A binder for this site on thiamine diphosphokinase from Desulfobacterales faced a mixed chemical problem. The surface interleaved acidic and basic side chains with aromatic rings and exposed backbone, so covering its nonpolar parts also meant finding partners for the polar groups beside them.

Target sequence: MRSIIFANGQMRILPSSIKPIEKNDIIIAADGGLRFCRKFNIIPNLIVGDLDSIDQTQLSEMEDKGVEIIKHPVRKDETDLELSLKVALDKGVSEIIILGALGARWDMTFSNALILAADYLKNMHVRLIDDYQEIICIKNNKKFFLKNHAGFMLSILPISGIAEGITMRGMEYELVNENLPMGSTRGLSNVIIDNDAFIQVNRGKLLVIINTKN

Starting nanobody (VHH): DVQLVESGGGLVQPGGSLRLSCAASGRTSDILNTGWFRQAPGKAREFVVAINANGGTRDAVSLEGRFTISRDNAKNTVYLQINSLRPEDTAVYYCASILEYSSLSISEPEFYEYWGQGTLVTVSS

Predicted starting complex, target first:
């Protein structure tokens, strides 16, 4: 089973890459992310959060449909997305897709993108998808293959001091064992050429952002 | 590099059960995902079930839970348990693995880099 998490940012379309939603999918609404479930006629399996942004009538309707409610205090050490990710891991999911995580408050948008680098996700296939963008985190001297993405724009952002030994192949601008410090813009606005293009980093962590709109 | 060898295929009667094995060798500690696919004559290769390094599993909903994946890390072997066999389950079954993640879903054949030779399962009519 895979997990699909609807976060409390902005979202206009349900990405075609995750369709169809399967009955075995573990669908989690993180706080106000419930509104996207309703927009796309999806009944979540779980709702996680302090629930102060969710209409009480909507909560009652979800409980009547057998939706599990995981409520936690308004003031807590973890975000609703972070708790939702941990719930998904406890369910033993094969992969995690995060939707609706970007575009609202900048503090939440940054937090949601950076959470992909969390150590508890290191062996999990996690993708953050926003309308026409996909974000993943790569690390640990492993290749990340960009299968069937020829023609898409790609950017990399170092997020852990200096990213060492970056190799990018199958793109307009290739890198071979190069270092980029955090704050470098040198990895922005590349274009994927080959259907088997890849990125590798020897040490450090990179956010990889793929624009899937051509 | 990883090498995968499937075994346990054969002729079975409808309603029977079969257990397939996928033995891995080489860089087995680096395997992130292992999946089972099948290909019936004249059809495209289709997803059956997968298991990740954390033990999380996904199966094709169309197979109605009749296919179960498990892993024995001590033997570097992944198993496919097939229950309530039907004639339409007749296919070559392939084991696949990947050491690296990609932008694709684990249900897509292109996600996987290493493939076994396949094992034939025939369900008699």
């Amino acid at each position: 089973m895979r997990s699909i998490i609807f976060a409390n940012g902005q979202m206009r379309i349900l990405p075609s890459s995750i369709k169809p939603i399967e009955k075995n999918d573990i669908i989690i609404a993180a706080d106000g992310g419930l509104r996207f479930c309703r927009k796309f006629n999806i009944i979540p399996n779980l709702i996680v959060g302090d629930l102060d942004s969710i209409d009480q009538t909507q909560l009652s309707e979800m409980e009547d449909k057998g939706v599990e409610i995981i409520k936690h205090p308004v003031r807590k050490d973890e975000t609703d997305l972070e708790l939702s990710l941990k719930v998904a891991l406890d369910k033993g999911v094969s992969e995690i897709i995060i939707l609706g995580a970007l575009g609202a408050r900048w503090d939440m948008t940054f937090s949601n993108a950076l959470i992909l680098a969390a150590d508890y996700l290191k062996n999990m296939h996690v993708r953050l998808i926003d309308d026409y963008q996909e974000i993943i985190c790569i690390k640990n001297n492993k290749k990340f293959f960009l299968k069937n993405h020829a023609g898409f724009m790609l950017s990399i952002l170092p997020i852990s001091g200096i990213a060492e030994g970056i190799t990018m192949r199958g793109m307009e601008y290739e890198l071979v064992n190069e270092n980029l410090p955090m704050g470098s813009t040198r990895g922005l606005s590349n274009v994927i050429i080959d259907n088997d293009a890849f990125i590798q980093v020897n040490r450090g962590k990179l956010l990889v952002i793929i624009n899937t709109k051509n | 590099d990883v090498q995968l060898v499937e075994s346990g295929g054969g002729l079975v009667q409808p309603g029977g059960s079969l257990r397939l094995s996928c033995a891995a060798s080489g860089r087995t500690s680096d395997i992130l995902n292992t999946g089972w696919f099948r290909q019936a004559p004249g059809k495209a290769r289709e997803f059956v079930v997968a298991i990740n390094a954390n033990g999380g599993t996904r199966d094709a909903v169309s197979l109605e839970g009749r296919f179960t994946i498990s892993r024995d890390n001590a033997k570097n072997t992944v198993y496919l348990q097939i229950n309530s066999l039907r004639p339409e389950d007749t296919a070559v079954y392939y084991c696949a693995s990947i050491l690296e993640y990609s932008s694709l879903s684990i249900s897509e054949p292109e996600f996987y880099e290493y493939w076994g030779q396949g094992t034939l399962v025939t369900v008699s009519s």

Residues are numbered sequentially along each chain, without an antibody numbering scheme. All structures and binding outcomes were computed, and none was tested by experiment.

The nanobody began with two contact patches. Its CDR2 loop and framework residue Val61 met the target's amino terminus and the loops around Glu22 and Ser94. Its CDR3 loop lay between target His125 and the strand carrying Phe144 and Phe145.

The first variant was Leu32Phe/Arg58Tyr. In CDR1, Leu32 only grazed target Asn123 and Lys142. In CDR2, Arg58 packed against target Met1 and Arg2 and, despite the like charge of Arg2, formed salt bridges with Glu22 and Glu95. Predicted binding was greatly reduced, and no reliable complex emerged. Tyrosine could not replace the salt bridges, a plausible cause, although the larger residue at position 32 may have contributed.

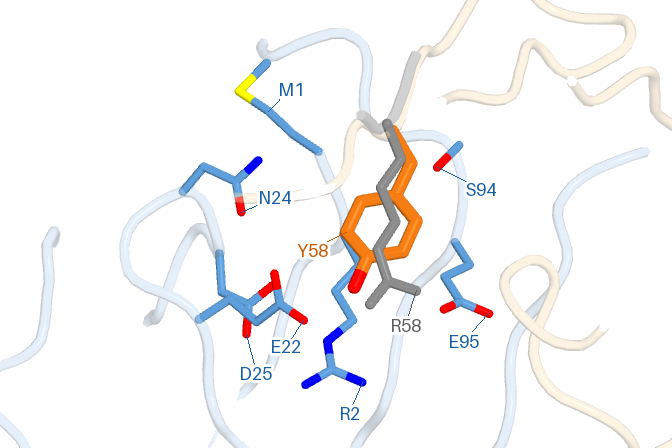
Arg58Tyr near target Met1, Arg2, Glu22 and Glu95, with the old side chain gray, the new one orange and target residues blue. Only one of the repeated predictions is pictured each time, with dashes for its possible hydrogen bonds; the text goes by what most predictions agree on, which may be fewer bonds.

Arg58Lys/Ser103Lys altered both patches. Arg58 bridged the target's glutamates, while Ser103 in CDR3 packed on target Phe144, paired its backbone with Phe145 and hydrogen-bonded to Arg127 and His149. The predicted effect was strongly negative, leaving the binder's placement uncertain. Lysine at 103 may have brought an unwelcome charge near target Lys147, but the substitutions could not be judged separately.

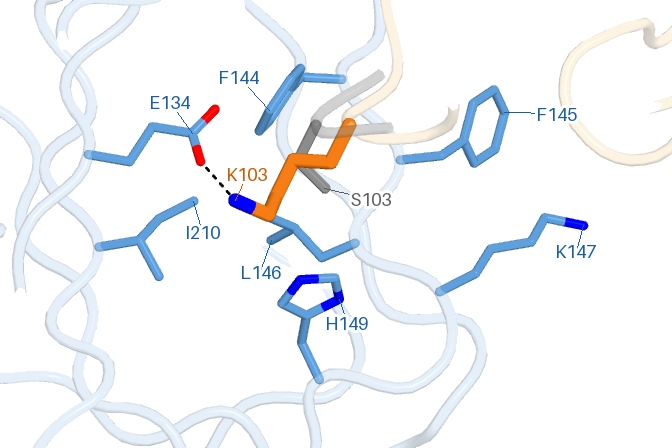
Ser103Lys beside target Phe144, Phe145, Lys147 and His149.

In Thr57Gly/Ser102Phe, the replaced threonine had formed a backbone hydrogen bond with target Met1, and the serine had brushed His125, Phe144, Phe145 and Lys147. The pair was predicted to diminish binding sharply, with no dependable binding geometry. Glycine may have loosened CDR2, or the phenyl ring may have lacked room.

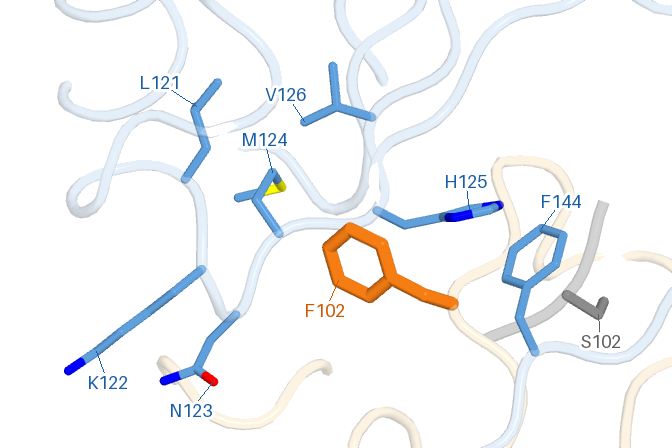
Ser102Phe, overlaid on the earlier design's pose, near target Asn123, Met124, His125 and Phe144.

Arg58Lys/Leu99Val combined lysine at the salt-bridging position with a shorter replacement for Leu99, a CDR3 residue that scarcely reached target Lys142. Predicted binding was weaker. The backbone of Val99 gained a hydrogen bond to target Lys142. Lys58 kept the salt bridge to target Glu22 but lost that to Glu95, and binder Val61 no longer packed on Glu22. Arginine's broad guanidinium group probably spanned two carboxylates better than lysine's compact amino group.

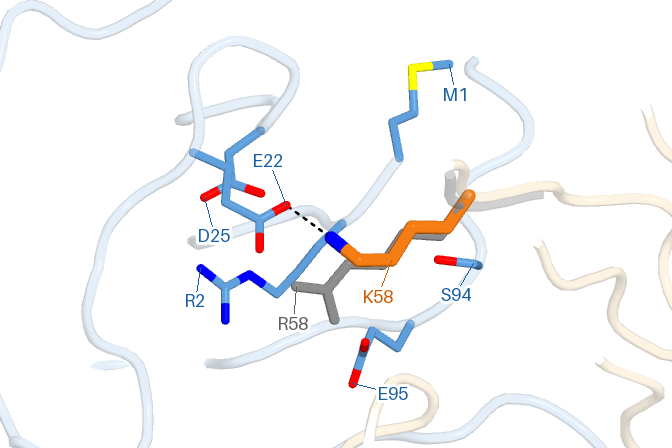
Arg58Lys with target Met1, Arg2, Glu22 and Glu95.

Gly56Asp/Thr57Ser changed neighbors in CDR2. Gly56 lightly touched target Gly92, Val93 and Ser94, and Thr57 bonded to the backbone of Met1. Predicted binding fell steeply, and no convincing pose was found. A carboxylate may have been poorly tolerated beside the target's backbone carbonyls, though there were no contacts to confirm this.

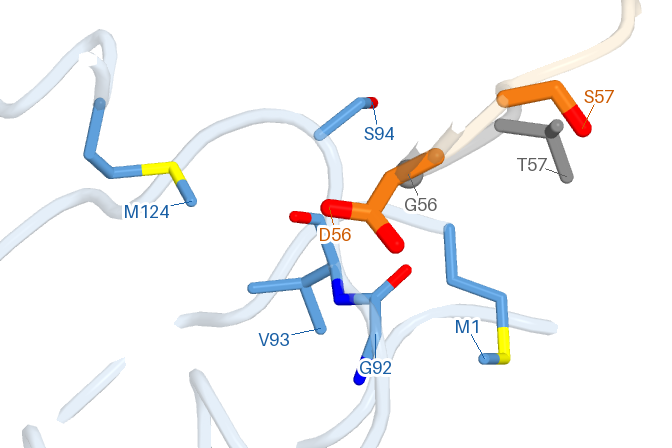
Gly56Asp/Thr57Ser near target Met1, Gly92, Val93 and Ser94.

Gly56Ser/Arg58Tyr placed a small side chain on the glycine facing the target's Gly92 loop and exchanged the salt-bridging arginine for a ring. Predicted binding was much weaker, again without a settled pose. Two variants containing Tyr58 had now behaved alike, which cast suspicion on that shared substitution without isolating it.

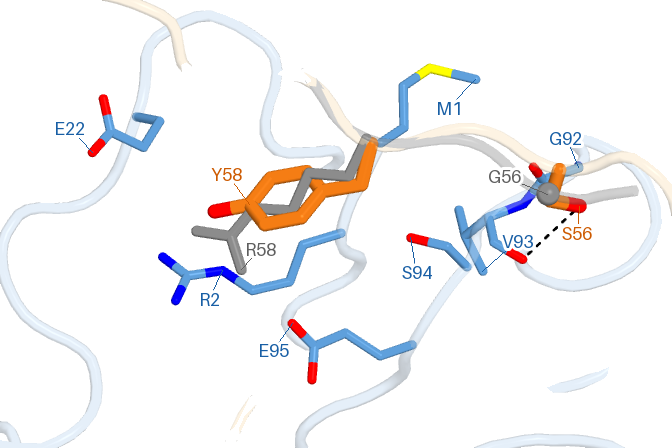
Gly56Ser/Arg58Tyr with target Arg2, Glu22, Ser94 and Glu95.

Tyr101Pro/Ser105Gly lay within CDR3. Tyr101 packed on target Asn123, Met124, His125 and Phe144, and hydrogen-bonded to the backbones of Asn123 and Phe145. Ser105 made only glancing contact with target Glu95 and Arg127. The predicted effect was severely negative, and the complex could not be modelled with confidence. Proline lacks both an aromatic ring and a backbone NH, so it probably disrupted packing and strand pairing, while glycine may have added flexibility.

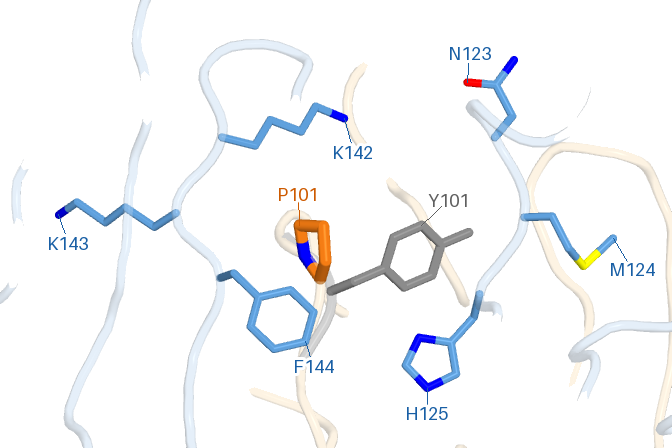
Tyr101Pro beside target Asn123, Met124, His125 and Phe144.

Thr57Phe/Ser103Tyr put rings in place of the threonine bonded to target Met1 and the serine lying between target Phe144 and His149. Predicted binding was essentially unchanged, so the starting nanobody remained the best design so far. Phe57 retained the backbone bond. Tyr103 reached target Leu146, Ile136 and Ile210 and hydrogen-bonded to Glu134, but binder Ile106 and Phe111 lost their packing on target Glu95 and His125, respectively. Position 103 evidently had room, although the losses may have cancelled the gains.

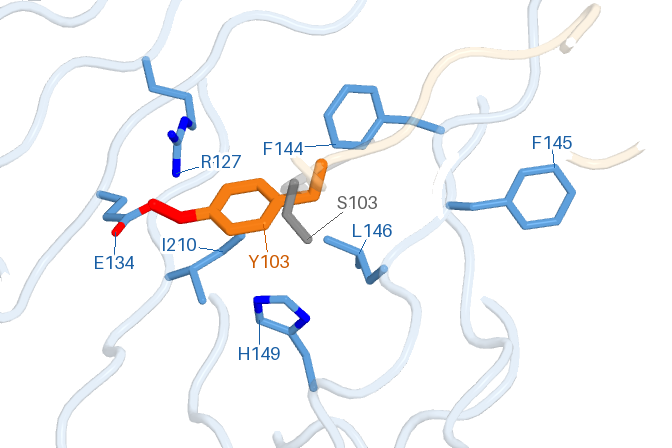
Ser103Tyr among target Arg127, Glu134, Phe144, Leu146, His149 and Ile210.

Tyr101Phe/Ser103Thr removed a hydroxyl from the ring lying against target Asn123 through His125 and added a methyl group to the serine beside target Phe144. Predicted binding was improved, and both substitutions were carried forward in the new best design so far. Phe101 gave up the hydrogen bond to target Asn123 but preserved the packing and backbone pairing. Thr103 packed additionally on target Leu146 and His149, trading the hydrogen bond to His149 for one to the backbone of Lys147. Threonine's branched shape may have filled the space better and favored an extended backbone, though either substitution could have supplied the benefit.

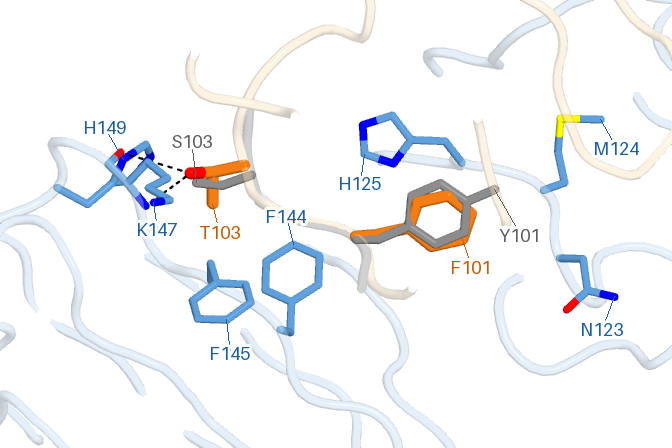
Tyr101Phe/Ser103Thr with target Asn123, His125, Phe144, Phe145, Lys147 and His149.

On that background, Arg58Ile/Phe101Leu made aliphatic both the arginine between the target's glutamates and the ring contacting target Asn123 through His125. This was predicted to diminish binding greatly. Ile58 packed on target Met1 and Ser94 without salt bridges, and Leu101 kept target His125 and Phe144 but no longer reached Asn123 or Met124. Weakening both patches probably outweighed the contacts gained elsewhere.

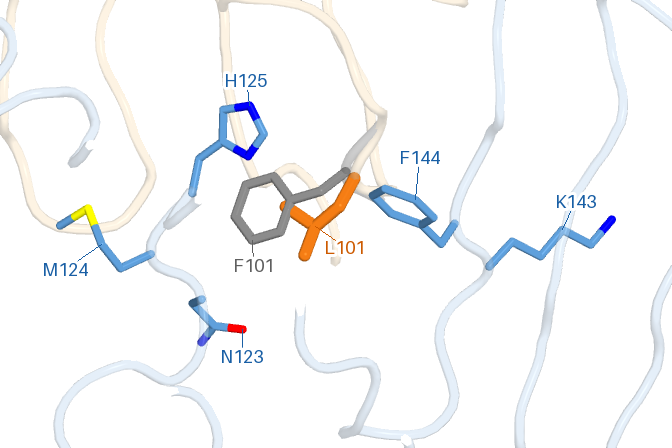
Phe101Leu near target Asn123, Met124, His125 and Phe144.

Gly56Leu/Arg58Gln enlarged the glycine skimming the target's Gly92 loop and neutralized the salt-bridging arginine. Predicted binding was reduced. Leu56 packed on that loop and on target Met124, and Gln58 hydrogen-bonded to target Ser94. However, the salt bridges disappeared, as did the hydrogen bonds from binder Asn52 to the backbone of target Val93 and Ser94. The new contacts apparently did not repay these losses.

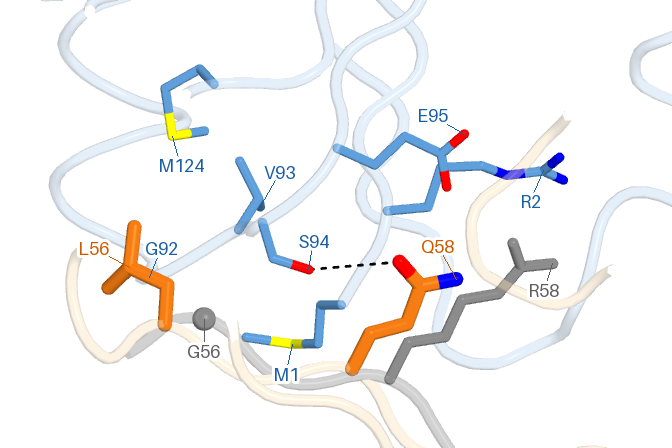
Gly56Leu/Arg58Gln with target Met1, Gly92, Val93, Ser94, Glu95 and Met124.

Glu100Tyr/Ile106Val changed a CDR3 glutamate packed on target Lys143 and Phe145 and an isoleucine resting on target Glu95. The pair was predicted to boost binding, and joined Phe101 and Thr103 in the best design so far. Tyr100 contacted the same residues as the glutamate. Val106 kept its packing and added a backbone hydrogen bond to target Glu95, while the backbone of binder Asp59 gained one to target Asn24. A ring may have suited the lysine's aliphatic stem and the neighboring phenyl group, and valine may have let the loop settle closer, but their contributions were not separated.

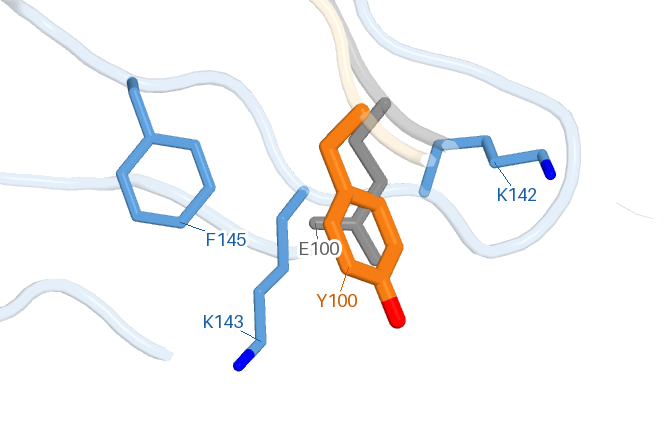
Glu100Tyr beside target Lys142, Lys143 and Phe145.

Arg58Gly/Pro109Glu removed the salt-bridging side chain and replaced a CDR3 proline that had no persistent target contact. Predicted binding was far weaker. Gly58 merely brushed target Met1 and Ser94, Glu109 found no steady partner, and binder Val106 lost its hydrogen bond to target Glu95. The missing salt bridges were the likeliest cause, although the proline may also have helped shape CDR3.

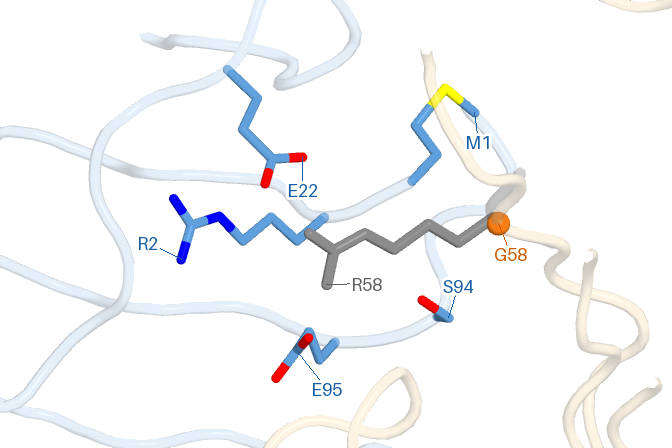
Arg58Gly near target Met1, Arg2, Glu22 and Glu95.

Ser102Gly/Glu110Asp shortened two CDR3 residues: the serine, which by now packed on target Phe145, and a glutamate that hardly touched target Lys147. The predicted effect was strongly negative. Asp110 hydrogen-bonded to target Lys147 and Asn148, but Gly102 lost its packing, and binder Thr103 and Leu104 lost their contacts with Lys147. Glycine may have relaxed the paired strand, or the aspartate may have drawn the target's loop away from it.

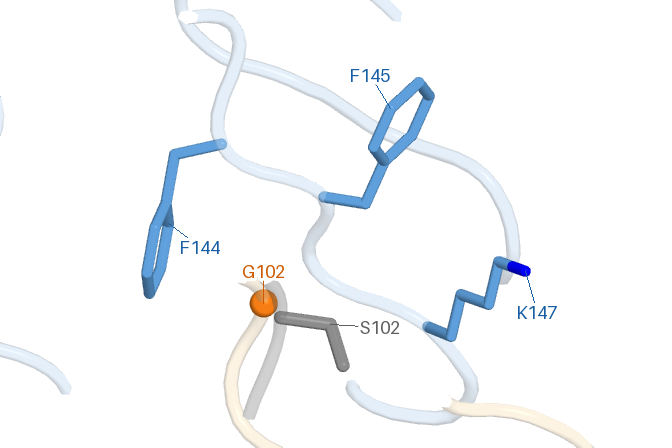
Ser102Gly with target Phe144, Phe145 and Lys147.

Phe101Val/Thr103Glu replaced the two residues that packed on target Phe144 and paired with the backbone of Phe145. Predicted binding was greatly reduced. Val101 lost target Asn123 through His125, and its backbone paired with Lys143 instead, suggesting a displaced strand. Glu103 hydrogen-bonded to target His149 but lost Leu146 and the bond to Lys147. Losing the ring and placing a carboxylate in a partly nonpolar recess near target Glu134 probably both carried a cost.

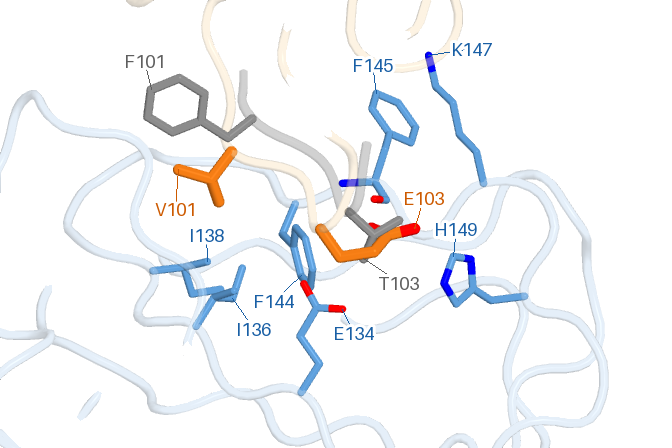
Phe101Val/Thr103Glu among target Glu134, Ile138, Phe144, Phe145 and His149.

The best design overall was Glu100Tyr/Tyr101Phe/Ser103Thr/Ile106Val. Its predicted binding was much stronger than that of the starting nanobody, although confidence in the modelled interface was only moderate.

Final sequence: DVQLVESGGGLVQPGGSLRLSCAASGRTSDILNTGWFRQAPGKAREFVVAINANGGTRDAVSLEGRFTISRDNAKNTVYLQINSLRPEDTAVYYCASILYFSTLSVSEPEFYEYWGQGTLVTVSS

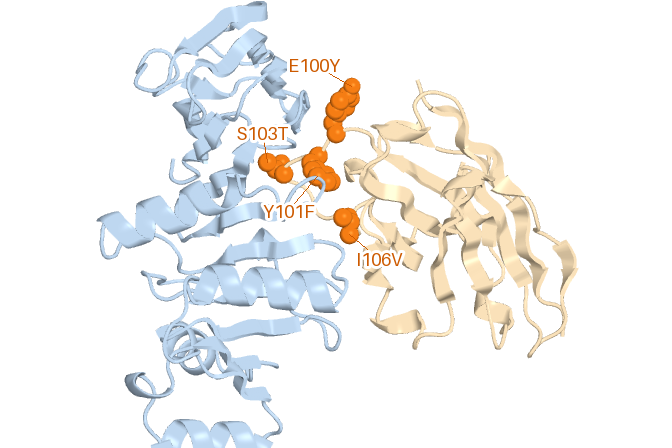
The final complex, with the target pale blue, the binder pale orange and side chains differing from the start as orange spheres.

For this target, the predictions favored a binder that held both patches, with the caution that every substitution was tried in a pair. In CDR2, they favored arginine at 58 to bridge target Glu22 and Glu95, supported by bonds from binder Asn52 and Thr57 to the target's backbone. Every variant that replaced the arginine had weaker predicted binding, even with lysine, as did those giving Gly56 a side chain.

In CDR3, the predictions favored a backbone paired with target Phe145, an aromatic ring at 101 against target Asn123 through His125 and Phe144, and an uncharged, hydroxyl-bearing residue at 103. The preferred combination was Phe101 and Thr103, with serine between them, tyrosine at 100 over target Lys143 and Phe145, and valine at 106 beside target Glu95. They disfavored variants with proline or aliphatic residues at 101, glycine or phenylalanine at 102, or either charge at 103, and they did not reward new contacts gained at the expense of the existing network.